Biochemist: Which surface of the target does the binder cover?

Structural biologist: A patch of helices and loops on the regulatory protein RecX from Chlorobium phaeobacteroides, where hydrophobic side chains lie among charged ones. All structures and binding outcomes here are computed predictions, not assay results.

Biochemist: The target sequence is: MADTDDKKAFDLAIRLLGEREHSRKEIITKLERRKFSEAAIDKTLERLDQLGLIDDRSFAEHFVGSRSRKKPSGKYKLRYELFQKGISETIIDEILSDYDSSAHCLDAAMKKFPFLKGDDHYKRKKLYAFLANRGFDSHSIRETLDQIFRS

The starting 90-residue minibinder is: MSERERRYKRPRLKRMLAYVMVEVGVEPDVIRTIAEAIDDEELLARLLRELLEKVRDNPDGRKALAAFADFLGTVNPEMGREFAEALRRA

The predicted pose of the binder on its target:
Amino acid sequence: MADTDDKKAFDLAIRLLGEREHSRKEIITKLERRKFSEAAIDKTLERLDQLGLIDDRSFAEHFVGSRSRKKPSGKYKLRYELFQKGISETIIDEILSDYDSSAHCLDAAMKKFPFLKGDDHYKRKKLYAFLANRGFDSHSIRETLDQIFRS
Amino acid sequence: MSERERRYKRPRLKRMLAYVMVEVGVEPDVIRTIAEAIDDEELLARLLRELLEKVRDNPDGRKALAAFADFLGTVNPEMGREFAEALRRA
Repeated sequence: MADTDDKKAFDLAIRLLGEREHSRKEIITKLERRKFSEAAIDKTLERLDQLGLIDDRSFAEHFVGSRSRKKPSGKYKLRYELFQKGISETIIDEILSDYDSSAHCLDAAMKKFPFLKGDDHYKRKKLYAFLANRGFDSHSIRETLDQIFRS
Repeated sequence: MSERERRYKRPRLKRMLAYVMVEVGVEPDVIRTIAEAIDDEELLARLLRELLEKVRDNPDGRKALAAFADFLGTVNPEMGREFAEALRRA
């Protein structure tokens, strides 16, 4: 019984990882939902670690990279989302230490700007709200808007 | 393909190969060689041949192998083409 449950837990984890990279917390949560024992889950995680098939630092790096290409976001939002994925504060701090907020803020603004309508005052107000909702800090936002709307 | 692009794709190759092995029903002790196989074309070719022998009558395994062949082709085009052809024949 224990060997069968251990194999089922491991096989499920491998199938999950075949679909996409997962954080450690995501694997634990999904195995718990399938009612695997703590022992089976722990053994599965140990094997995944040994095989190099889970790595929260790699997960976080790829998450930030993918988000930056598809939907550039500020540090406030990235930190919240990584925390929800179970990524440790130490890893989050390290990953975001090299994150160029101003460059990504400008990138997000340049993608949104062509779709804005109205005069410059209205566009500036709408773009500020958009960038704030994306989690950018006020300094990065103001710097970006000053570049786009220089008079 | 550059060496940097190969290293970037290496973790995904490893996950996909492990997934294929589970779907085909290969024993877990073979999984330890996955990291070695990704970096050794002869070892990978032997492993893939073994997987092909076990995929007959296994639609999920066959689907997993097809996806692996497609991704392998982005890293090693010659091997990806050869494996895709071998899979069609199996």

The first trial makes binder substitutions Lys14Ala in helix 1 and Ile31Tyr in helix 2. Lys14 rests on target Leu53, Ile31 on target Phe10 and Leu51. What's the likely effect?

Structural biologist: Likely no real change, so the start remains the running best. Ala14 only grazes target Leu53, while Tyr31 keeps both hydrophobic partners, suggesting room for a ring.

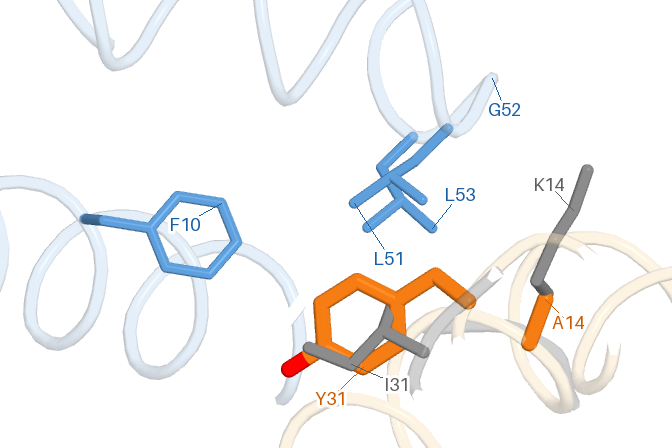
Ile31Tyr and Lys14Ala, old side chains gray and new orange, with target Phe10, Leu51, Gly52 and Leu53 in blue. Only one of the repeated predictions is pictured each time, with dashes for its possible hydrogen bonds; only those that persist from model to model count as bonds in the text.

Biochemist: Binder Arg15 hydrogen-bonds to the target's Leu17 backbone and lies against its Leu17 and Glu21; Ala69, in binder helix 4, has no steady contact. Do Arg15Asp and Ala69Leu leave affinity intact?

Structural biologist: No, predicted affinity drops sharply, and no reliable placement emerges. Short, negative aspartate probably cannot replace arginine beside the target's acidic Glu21.

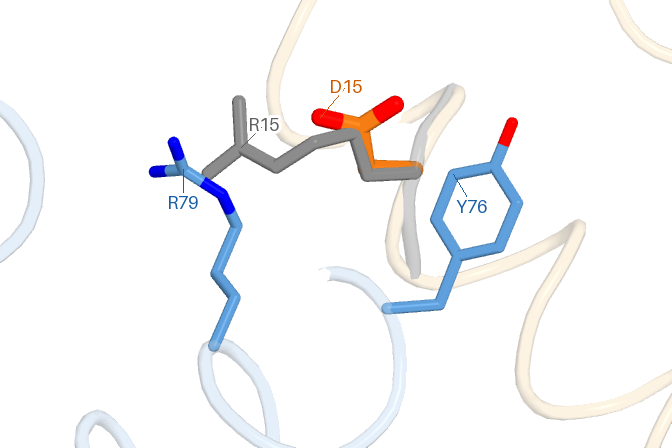
Arg15Asp, with the old binder overlaid on the new pose and target Tyr76 and Arg79.

Biochemist: Back at the target's Leu53, Phe10 and Leu51, do Lys14Met and Ile31Leu make the binder less effective?

Structural biologist: No, about equally effective in the prediction, so neither stays. Met14 brushes target Leu51 and Leu53, and Leu31 meets target Gln50 and Leu51, apparently an even trade.

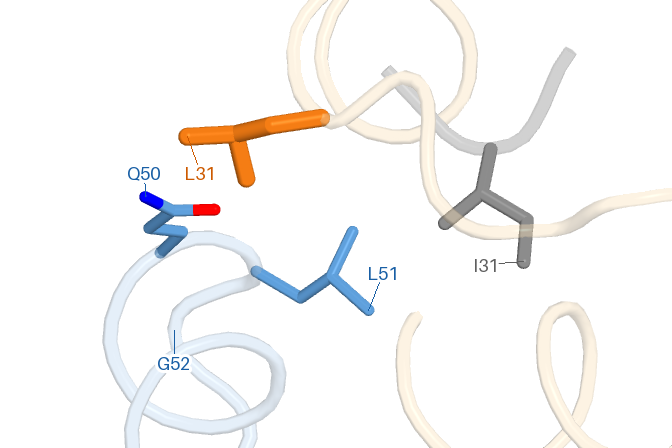
Ile31Leu, with the old binder overlaid on the new pose and target Gln50, Leu51 and Gly52.

Biochemist: Binder Val22 touches target Asp11 and Ile14. Is Val22Tyr, with Ile31Trp beside target Phe10 and Leu51, deleterious?

Structural biologist: Yes, it is predicted to be severely deleterious, leaving the binder's position uncertain. Two large rings may overcrowd this surface.

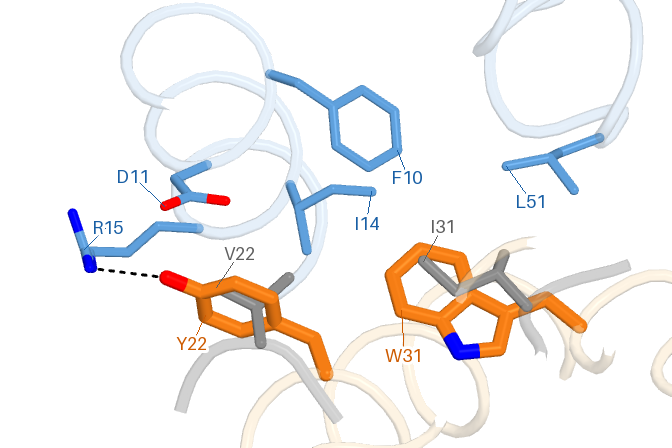
Val22Tyr and Ile31Trp with target Phe10, Asp11, Ile14, Arg15 and Leu51.

Biochemist: Binder Tyr19 lies on target Arg15 and Gly18, and Pro28 grazes target Arg47. What should Tyr19Glu with Pro28Glu do?

Structural biologist: Likely weaken binding. The pose is unreliable, but losing the ring and putting an acid near target Glu19 could both hurt.

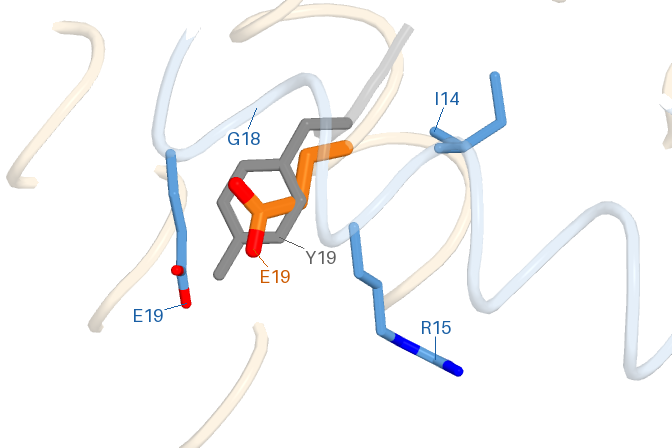
Tyr19Glu with target Ile14, Arg15, Gly18 and Glu19.

Biochemist: Binder Pro11, in helix 1, has no steady partner, while Ile31 touches target Phe10 and Leu51. Does affinity survive Pro11Lys with Ile31Leu?

Structural biologist: Predicted affinity actually increases, making this the running best. Lys11 forms a salt bridge with target Asp55 and touches target Ser58; Leu31 retains target Leu51. The charge pair and removal of a helix-straining proline may help, though neither substitution is tested alone.

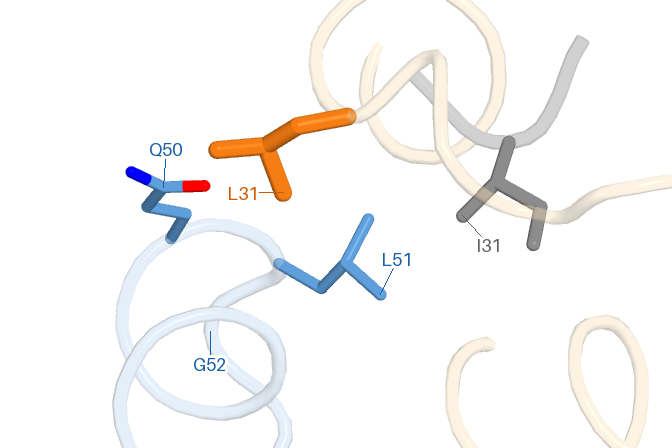
Ile31Leu, with the old binder overlaid on the new pose and target Gln50, Leu51 and Gly52.

Biochemist: Do Val22Asn, against target Asp11 and Ile14, and Asp29Ser, at a position without steady contacts, make it less effective?

Structural biologist: Yes, less effective as modelled. Asn22 hydrogen-bonds to target Asp11 and Ser29 skims target Leu51, but binder Ala18 loses target Ile14. A polar amide may suit that hydrophobic spot poorly.

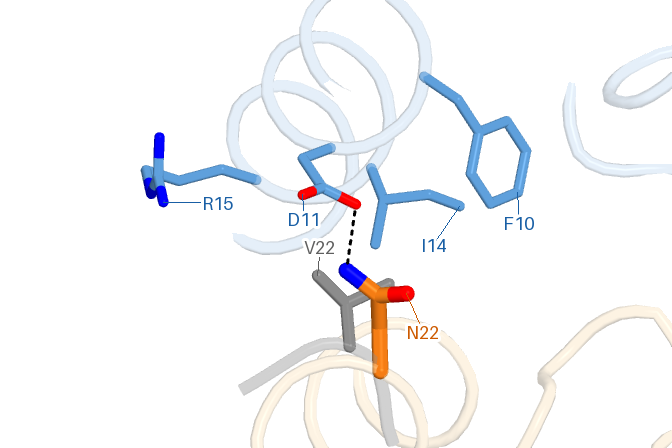
Val22Asn with target Phe10, Asp11, Ile14 and Arg15.

Biochemist: Is it deleterious to combine Lys14Met, at target Leu53, with Arg15Asp, at target Leu17 and Glu21?

Structural biologist: Yes, strongly so in the prediction, with no dependable pose. Both Asp15 designs fare badly, which points toward the lost arginine.

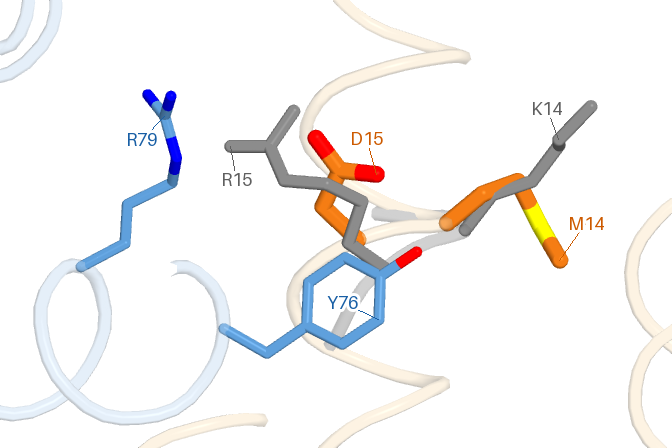
Arg15Asp and Lys14Met, with the old binder overlaid on the new pose and target Tyr76 and Arg79.

Biochemist: Binder Tyr8 leans on target His62, and Tyr19 on target Arg15 and Gly18. What's expected from Tyr8Arg with Tyr19Arg?

Structural biologist: Likely no real change, so neither is kept. Arg19 pairs with target Glu19 and hydrogen-bonds to target Arg15's backbone, but approaches that residue's positive charge. Arg8 scarcely reaches target Glu61 and His62. Gains and losses may cancel.

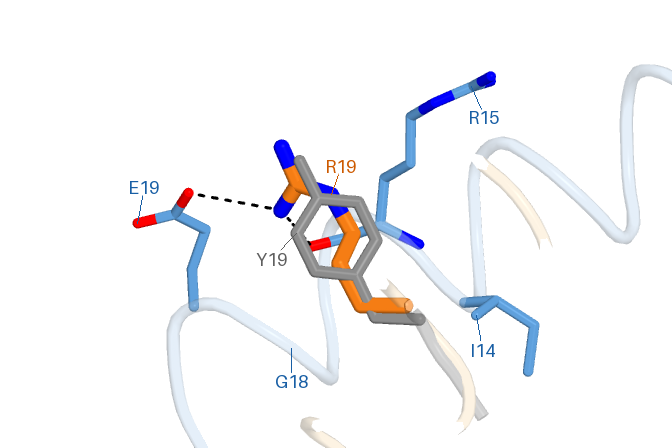
Tyr19Arg with target Ile14, Arg15, Gly18 and Glu19.

Biochemist: Binder Arg4 sits near target Arg69, Tyr19 and Val22 cover the helix around target Ile14, and Glu23 pairs with target Arg15. Do Arg4Leu, Tyr19Val, Val22Arg and Glu23Tyr preserve affinity?

Structural biologist: No, computed affinity falls steeply, and the binder cannot be placed reliably. Crowding at position 22 or losing the salt bridge could contribute.

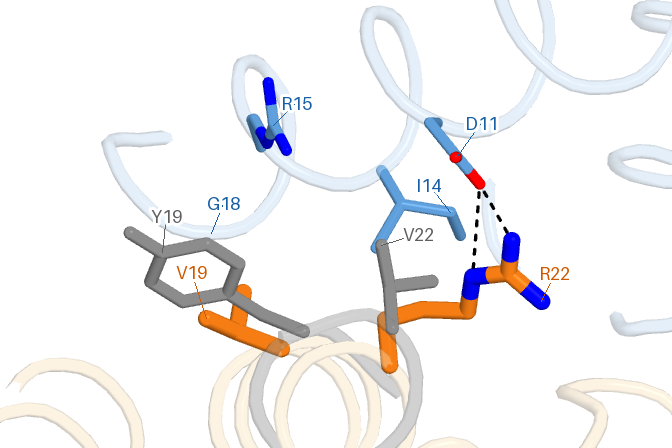
Val22Arg and Tyr19Val with target Asp11, Ile14, Arg15 and Gly18.

Biochemist: Binder Tyr8, Lys14 and Pro28 touch target His62, Leu53 and Phe10 respectively; Ile34 has no steady partner. Do Tyr8Trp, Lys14Met, Pro28Glu and Ile34Val make it less effective?

Structural biologist: No, it is predicted to be far more effective and becomes the running best. Trp8 adds a hydrogen bond to target Glu21, Met14 covers target Gly52 and Leu53, and Glu28 forms a salt bridge with target Arg47. Val34 stays off the interface. Both helices may hold better, but the credit cannot be divided.

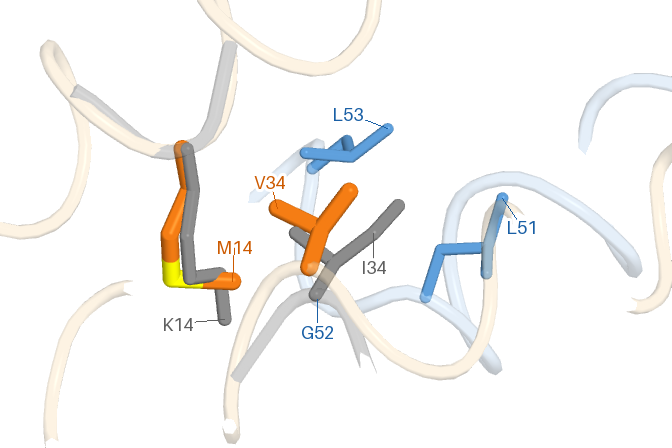
Lys14Met and Ile34Val with target Leu51, Gly52 and Leu53.

Biochemist: Is Val22Leu, at target Asp11 and Ile14, harmful alongside Asp60Ser, off the interface in helix 4?

Structural biologist: Yes, modelled binding suffers. Leu22 keeps both partners and adds target Arg15, so the contacts offer no clear explanation. Binder Tyr19 does lose target Ile14, perhaps through crowding.

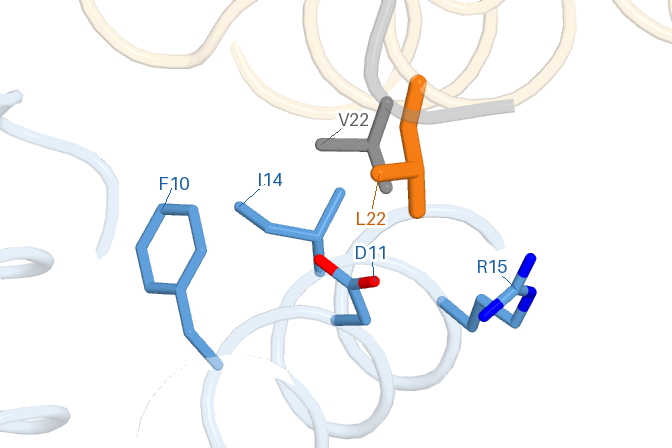
Val22Leu with target Phe10, Asp11, Ile14 and Arg15.

Biochemist: What's the likely effect of reverting two positions: Trp8Tyr, at target Glu21 and His62, and Met14Lys, at target Gly52 and Leu53?

Structural biologist: Likely a loss in binding. Lys14 hydrogen-bonds to target Gly52's backbone, but Tyr8 lacks the bond to target Glu21, and binder Lys11 loses its bridge to target Asp55. Those losses may outweigh the gain.

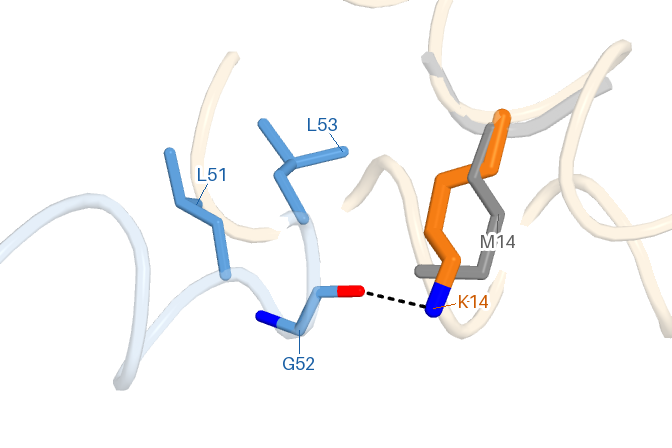
Met14Lys with target Leu51, Gly52 and Leu53.

Biochemist: Does the same Trp8Tyr leave affinity intact when paired with Tyr19Arg, where the ring covers target Ile14, Arg15 and Gly18?

Structural biologist: Predicted affinity actually rises slightly, and both enter the running best. Tyr8 keeps target His62, while Arg19 bonds to target Arg15's backbone and pairs with target Glu19, plausibly offsetting tryptophan's lost hydrogen bond.

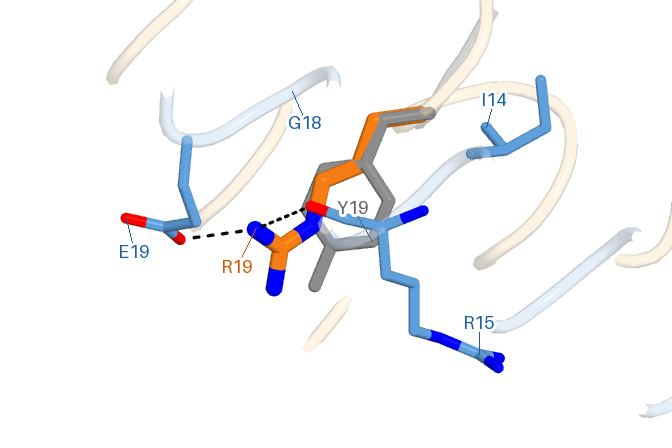
Tyr19Arg with target Ile14, Arg15, Gly18 and Glu19.

Biochemist: Do Tyr8Glu, at target His62, and Arg19Tyr, at that new salt bridge, make the binder less effective?

Structural biologist: Yes, the prediction is weaker binding. Glu8 hardly meets target His62, and Tyr19 keeps the packing without arginine's polar bonds. Either loss could matter.

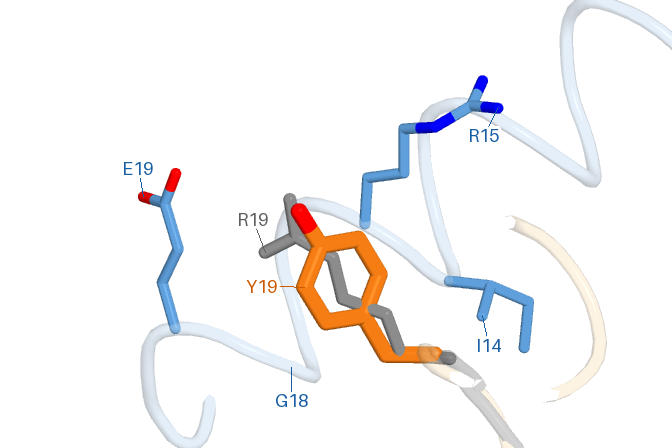
Arg19Tyr with target Ile14, Arg15, Gly18 and Glu19.

Biochemist: Binder Arg4 and Met16 graze target Glu61 and Gly18 respectively; Ala18 touches target Ile14, and Leu31 target Phe10 and Leu51. Are Arg4Asn, Met16Tyr, Ala18Ser and Leu31Val deleterious?

Structural biologist: Yes, severely, as computed. The binder sits differently, with Asn4 on target Arg69 and Tyr16 on target Gly52 and Leu53. Ser18 and Val31 make no steady contact, suggesting that the original hydrophobic fit is lost.

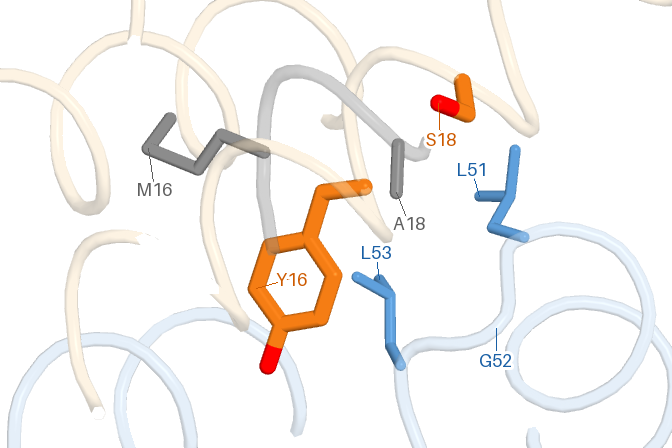
Met16Tyr and Ala18Ser, with the old binder overlaid on the new pose and target Leu51, Gly52 and Leu53.

Biochemist: Binder Met14 meets target Leu53, Arg15 holds target Leu17 and Glu21, Arg19 pairs with target Glu19, and Asp29 lacks a steady partner. What should Met14Ile, Arg15Phe, Arg19Tyr and Asp29Tyr do?

Structural biologist: Likely cause a large loss in binding, with no trustworthy pose. Removing both arginines' polar bonds is a plausible cause, though no substitution is isolated.

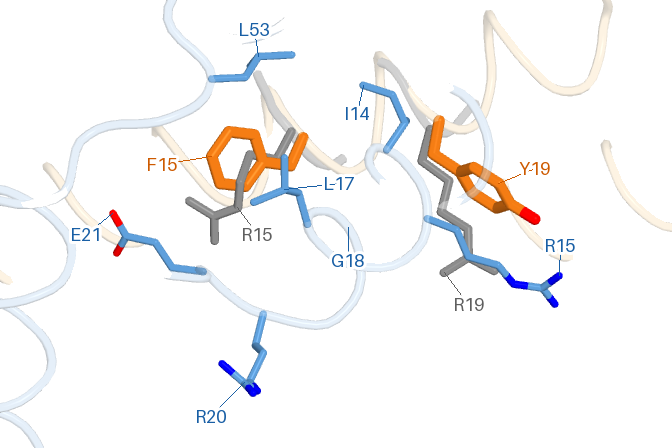
Arg15Phe and Arg19Tyr with target residues including Ile14, Arg15, Leu17, Glu21 and Leu53.

Biochemist: Which design is best overall?

Structural biologist: The one carrying Pro11Lys, Lys14Met, Tyr19Arg, Pro28Glu, Ile31Leu and Ile34Val. It is predicted to bind far better than the start, with a confidently modelled interface.

Its sequence is: MSERERRYKRKRLMRMLARVMVEVGVEEDVLRTVAEAIDDEELLARLLRELLEKVRDNPDGRKALAAFADFLGTVNPEMGREFAEALRRA

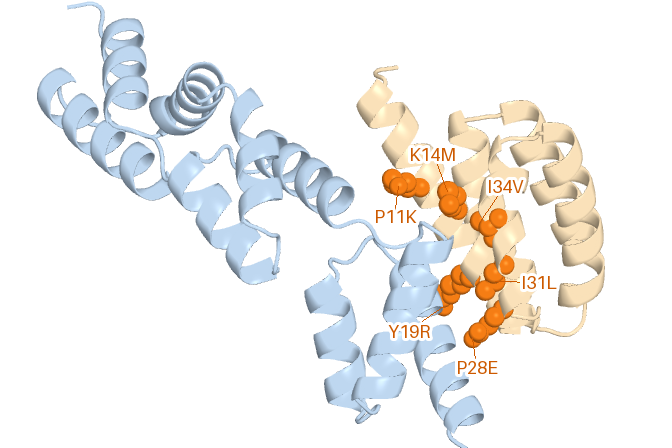
The final complex, target pale blue and binder pale orange, with side chains that differ from the start as orange spheres.

Biochemist: So what does this target want from a binder?

Structural biologist: The predictions favor hydrophobic packing bordered by matched charges, mostly along helix 1. Binder Arg15 holds the target's Leu17 backbone, and every design replacing it fares far worse. Binder Arg7, Lys11 and Arg19 pair with target Glu61, Asp55 and Glu19, while binder Glu23 and Glu28 pair with target Arg15 and Arg47.

For packing, they favor small, nonpolar Ala18 and Val22 against target Ile14, an aromatic residue at position 8 against target His62, Met14 at target Leu53, and a leucine-sized residue at 31 over target Phe10 and Leu51. Although substitutions come in groups, the predictions argue against acids at binder positions 8, 15 and 19, larger or polar residues at 22, and giving up the packing at 18 and 31.